Client: How does a nanobody grip a helical surface where leucines, valines and a methionine lie among charged and polar side chains?

Consultant: It must cover the greasy patches without stranding polar groups away from water. Our target is YurZ, an alkylhydroperoxidase/carboxymuconolactone decarboxylase family protein from Actinomycetes. Every structure and binding outcome here is computed rather than measured.

Client: The target sequence is: MSVDDAVAALLESVLPGEAPLAETLMRMHSDVQARSGLDDRTYLLVRIAALVAVDAPASSYVVNLTVADELGITADDVRGVLIALAPLVGSARAFSGAEKALSALATARRL

The starting nanobody, numbered sequentially rather than by an antibody scheme, is: QVQLQESGGGLVQAGGSLRLSCAASGSSYPIVRIGWYRQAPGKEREFVAAILLLGFIKYADSVKGRFTISRDNAKNTVYLQMNSLKPEDTAVYYCAVKELDLSGREYWGQGTQVTVSS

That is our first reference. Would L102F in CDR3 help or hurt the interaction?

Consultant: Neither, really, in the prediction, so the reference stays. Binder L102 only grazes target D4, T107 and L111. The phenylalanine candidate has no reliable pose, leaving the ring's role unclear.

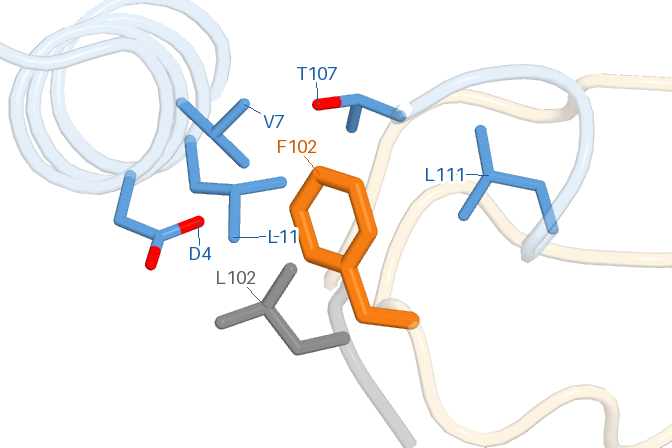
L102F near target D4, V7, T107 and L111, with the old side chain gray, the new one orange and target residues blue. Only one of the repeated predictions is pictured each time, with dashes for its possible hydrogen bonds; the text follows the consensus of the predictions, so the two can differ.

Client: Does the L53Y candidate, in CDR2, hold on as well?

Consultant: No, it is predicted to hold less well. Binder L53 rests against target V63 and T66. Tyrosine yields no dependable pose; its long, polar-tipped ring may not fit there.

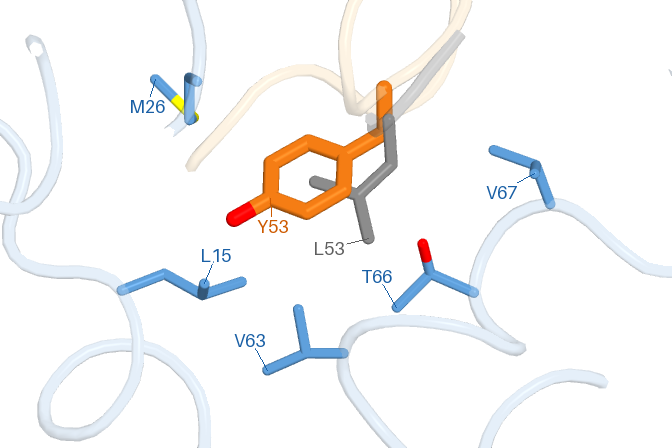
L53Y beside target V63, T66 and V67.

Client: What is the expected outcome of Y29V/F56E?

Consultant: Likely impaired. Binder Y29 in CDR1 has no steady partner, but F56 in CDR2 lies among target Q33, D40, Y43, L44, V67 and L71. Replacing that ring with an acid near D40 is the likelier problem, though the substitutions come together and the pose is uncertain.

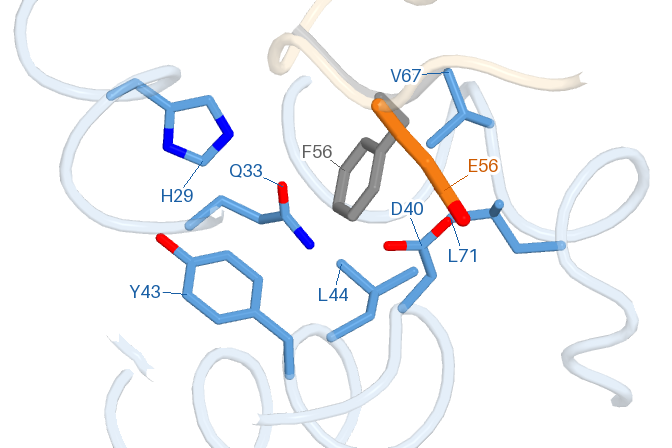
F56E laid onto the earlier pose, among target D40, Y43, L44 and L71.

Client: Would F56I help or hurt?

Consultant: Hurt, by prediction, with no trustworthy pose. Isoleucine is still greasy, so this pocket probably needs the breadth of a flat ring to span target Y43, V67 and L71.

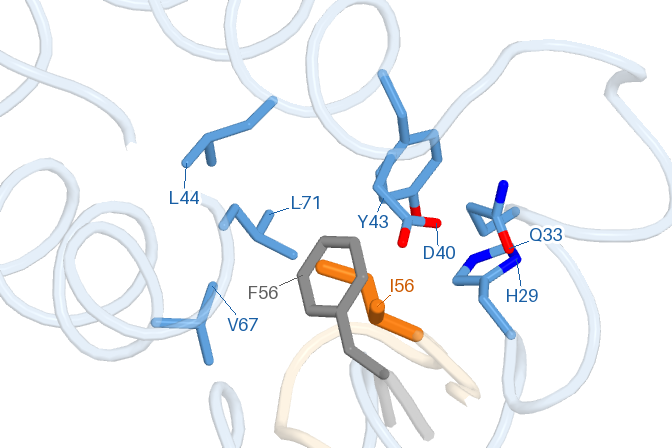
F56I among target Y43, L44, V67 and L71.

Client: Does L54W, also in CDR2, keep its grip?

Consultant: No, the predicted grip weakens. Binder L54 nestles against target H29, V63 and N64, and its backbone hydrogen-bonds to H29. Tryptophan gives no settled pose and may be the wrong shape for that niche.

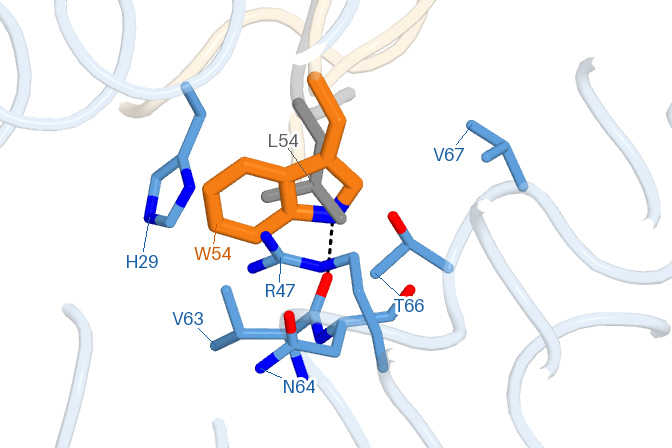
L54W near target H29, V63 and N64.

Client: How should P30W in CDR1 compare?

Consultant: Likely improved, and it becomes the reference. Proline touches only target L11, whereas tryptophan reaches L10, L11, V14, M26 and V63, plausibly burying greasy surface that proline leaves open. Elsewhere, binder L102 gains target V7 and binder L52 loses target L71.

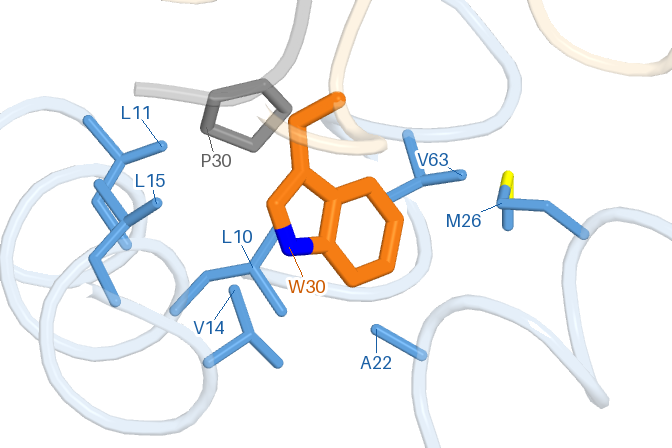
P30W among target L10, L11, V14, M26 and V63.

Client: Would Y29Q/L52Y help or hurt?

Consultant: It is expected to hurt. Binder Y29 now leans on target A22 and E23, and binder L52, in CDR2, on target V67 and E70. Losing one ring or crowding in another could be responsible; without a reliable pose, neither can be singled out.

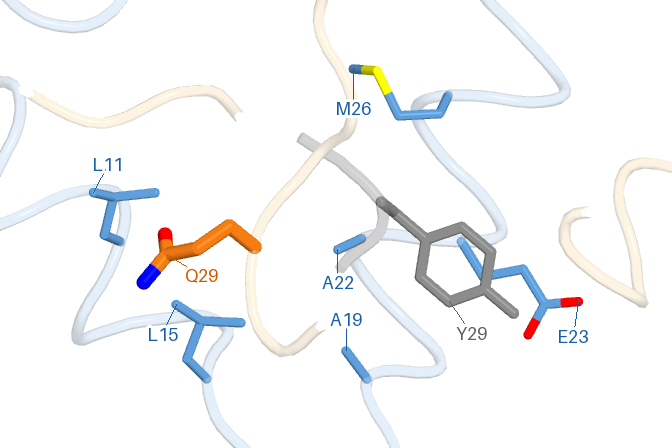
Y29Q laid onto the earlier pose, near target A22, E23 and M26.

Client: Does W30E hold the target as well as before?

Consultant: No, modelled binding is weaker and the pose uncertain. Glutamate would trade the broad ring for a charge beside target L10, L11 and V63, which offer it no partner.

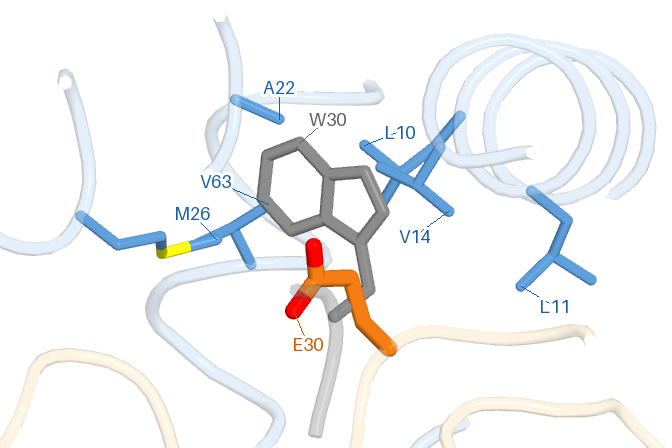
W30E near target L10, L11, M26 and V63.

Client: What do you expect from K98E in CDR3?

Consultant: Likely comparable, so the reference stands. Binder K98 touches target L111 and hydrogen-bonds to its backbone, while glutamate only brushes it. That bond appears dispensable.

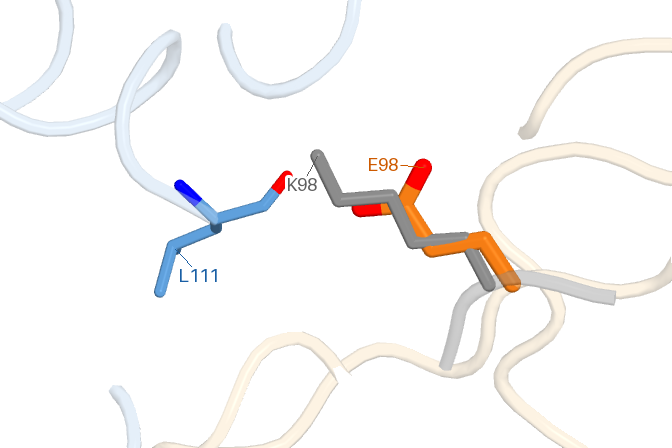
K98E beside target L111.

Client: Would Y29N/D101E help or hurt?

Consultant: Neither, as modelled, and it is not kept. Binder position 29 moves from target A22 and E23 to L15, while binder W30 adds target L15, P16 and E23. Either acid at binder position 101, in CDR3, only skims target L11 and L111. The contacts seem to rearrange without net gain.

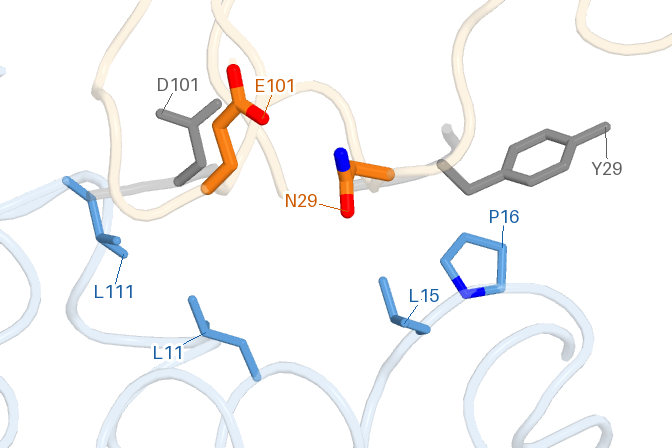
Y29N/D101E near target L11, L15 and L111, with the old binder laid onto the new pose.

Client: With W30 present, does L102F hold on as well as the reference?

Consultant: Yes, and it is predicted to hold better, becoming the new reference. Leucine meets target D4 and V7; phenylalanine keeps those and extends to T107, R110 and L111. Binder W30 also gains a hydrogen bond to the target L10 backbone. Since L102F makes little difference in the starting design, its benefit seems to depend on W30.

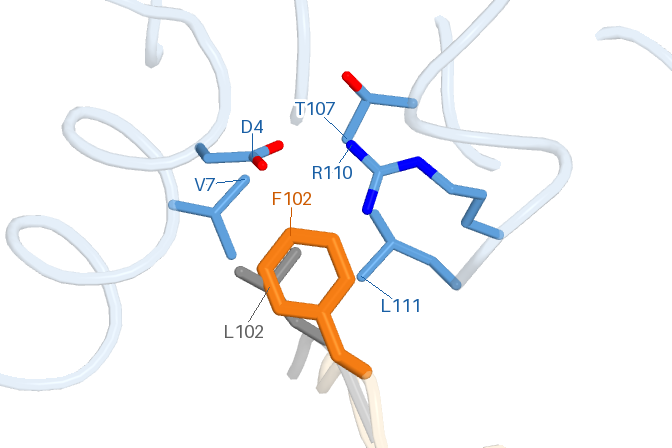
L102F among target D4, V7, T107, R110 and L111.

Client: What is the outlook for L100F in CDR3?

Consultant: Likely comparable, so L100 stays. Leucine contacts target T66 and L111; the ring keeps T66 but swaps L111 for L10, L11, V62 and V63. Meanwhile binder W30 loses its hydrogen bond and binder F102 loses target R110, perhaps cancelling the gain.

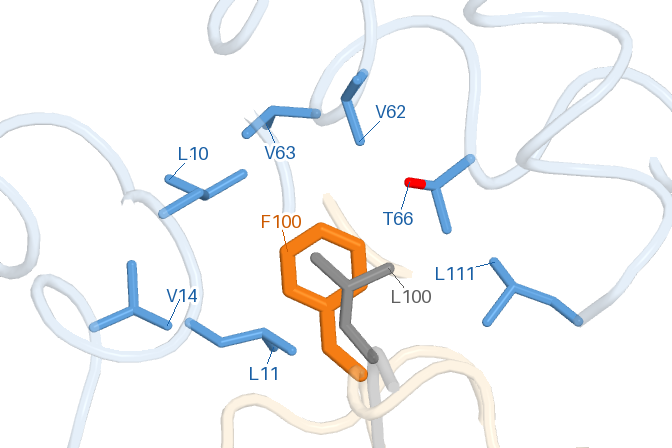
L100F among target L10, L11, V62, V63 and T66.

Client: Would W30V help or hurt?

Consultant: Hurt badly, the prediction says, with no credible pose. Valine is hydrophobic, but probably too short to bridge target L10, L11 and V63, and it lacks the ring NH that can bond to the target backbone.

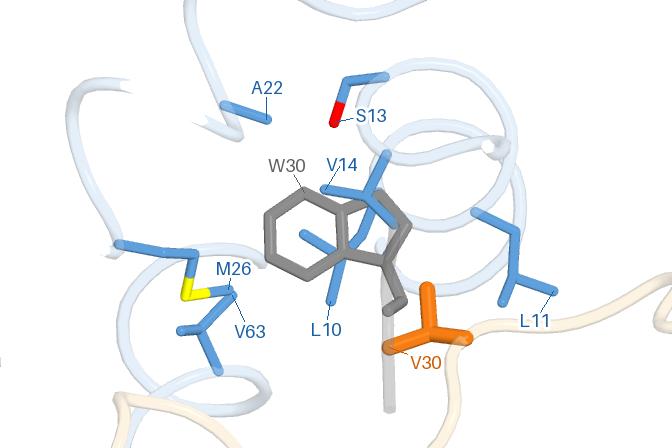
W30V near target L10, L11 and V63.

Client: Does L54Y/D101M hold on as well?

Consultant: No, its computed hold is weaker. Binder Y54 hydrogen-bonds to target N64 and reaches R47 but leaves V63, while binder M101 gains firmer contact with target V7 and L11. Binder W30, however, loses target L10 and V63. Those losses may outweigh the gains, though neither substitution can be blamed alone.

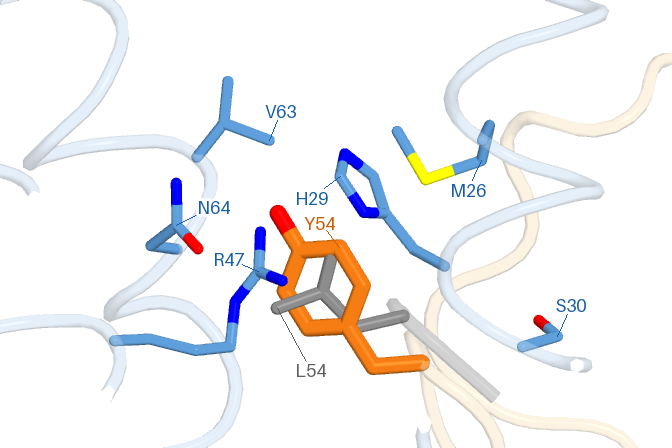
L54Y near target H29, R47, V63 and N64.

Client: How is I31T/L100F expected to fare?

Consultant: Likely much improved, and it becomes the reference. Binder F100 keeps target T66 and L111 and adds L11, L15 and V63. Binder Y29 shifts onto target M26 and R27, binder W30 moves its hydrogen bond to the target A22 backbone, and binder R33 loses its salt bridge with target E70.

Because L100F alone changes little, I31T matters here, yet neither residue at position 31 steadily touches the target. It may reshape CDR1, but its contacts offer no explanation.

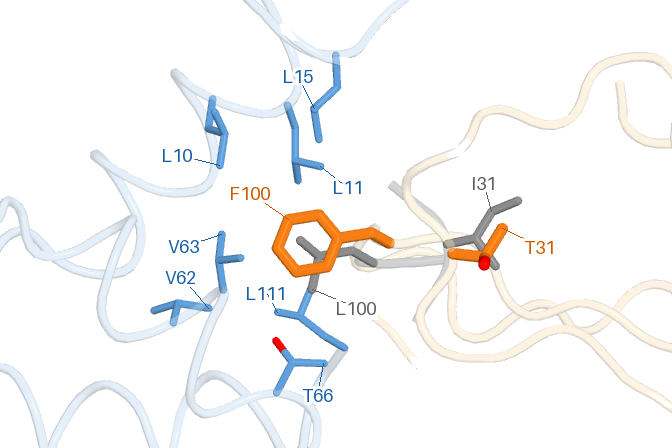
I31T/L100F, with target L11, L15, V63, T66 and L111.

Client: Would V32T in CDR1 help or hurt?

Consultant: Neither, by prediction, so valine stays. It touches target T66, while threonine touches L111 instead. The two are similar in shape, and a hydroxyl seems tolerated here.

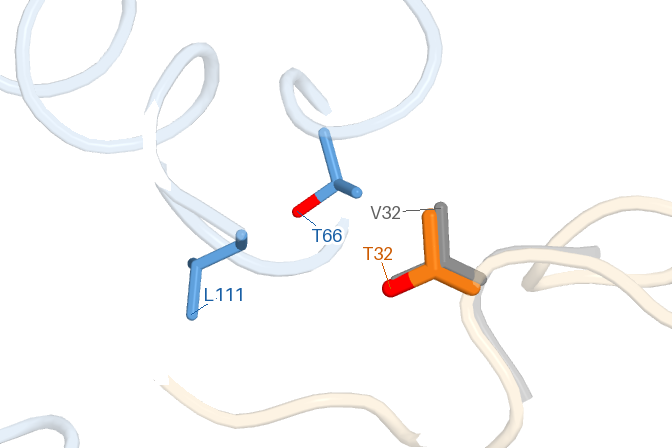
V32T near target T66 and L111.

Client: Does F100M hold on as well as the reference?

Consultant: No, it is expected to hold less well. Methionine retains target L11, V63 and L111 but drops L15 and T66, and binder W30 loses its bond to target A22. With T31 present, a rigid ring apparently fills this space better than a flexible chain.

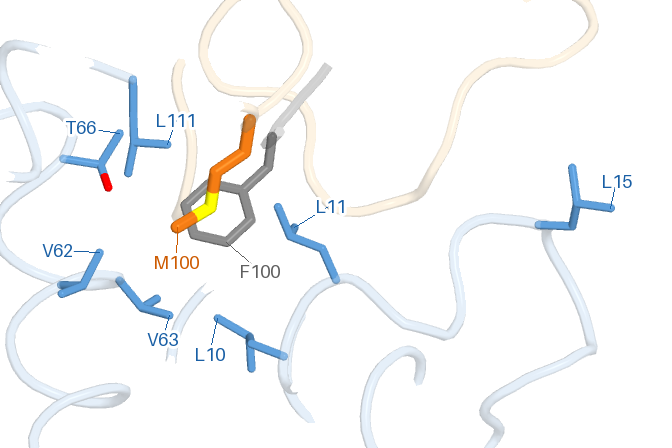
F100M among target L11, L15, V63, T66 and L111.

Client: What is the expected outcome of L54I?

Consultant: Likely severely impaired. Binder L54 contacts target M26, H29, V63 and N64; isoleucine gives up M26 and V63 and picks up R47. Binder Y29 also leaves target M26 and R27, and binder W30 loses its hydrogen bond. Branching nearer the backbone may disturb how both loops sit.

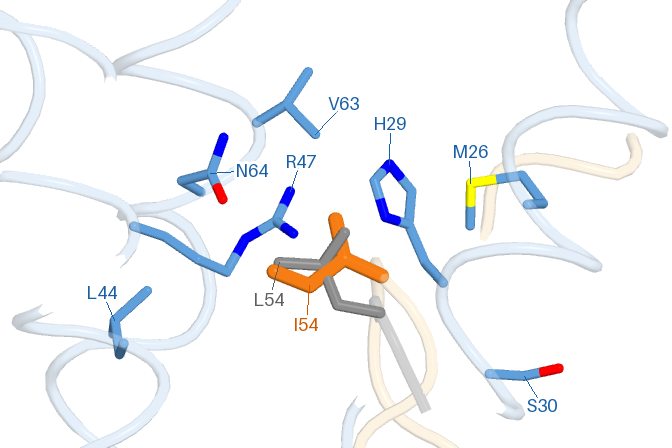
L54I near target M26, H29, R47, V63 and N64.

Client: Which design comes out best overall?

Consultant: The one carrying P30W/I31T/L100F/L102F. Its predicted binding is far better than the start's, with moderate confidence in the modelled interface.

Its sequence is: QVQLQESGGGLVQAGGSLRLSCAASGSSYWTVRIGWYRQAPGKEREFVAAILLLGFIKYADSVKGRFTISRDNAKNTVYLQMNSLKPEDTAVYYCAVKEFDFSGREYWGQGTQVTVSS

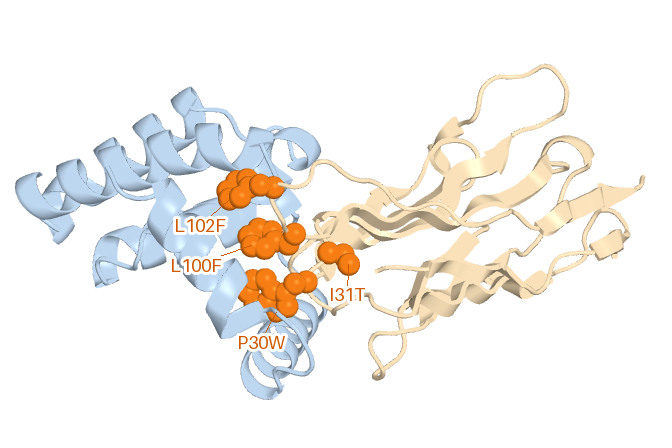
The final complex, with the target pale blue, the binder pale orange and side chains that differ from the start as orange spheres.

Client: So what does this target want from a binder?

Consultant: The predictions favor broad rings over its greasy patches: binder W30 against target L15, M26 and V63; binder F100 against target L11, V63 and T66; and binder F102 between target V7 and L111. Context matters, since F102 helps only once W30 is present, and F100 only alongside T31.

In CDR2 they favor keeping binder F56 against target Y43, V67 and L71, and leucines at 53 and 54 around target V63. Binder positions 32 and 98 look more forgiving. They argue against smaller or acidic side chains at binder positions 30 and 56, methionine at 100, tyrosine at 53, and bulky rings or isoleucine at 54. Here shape appears to count as much as hydrophobicity.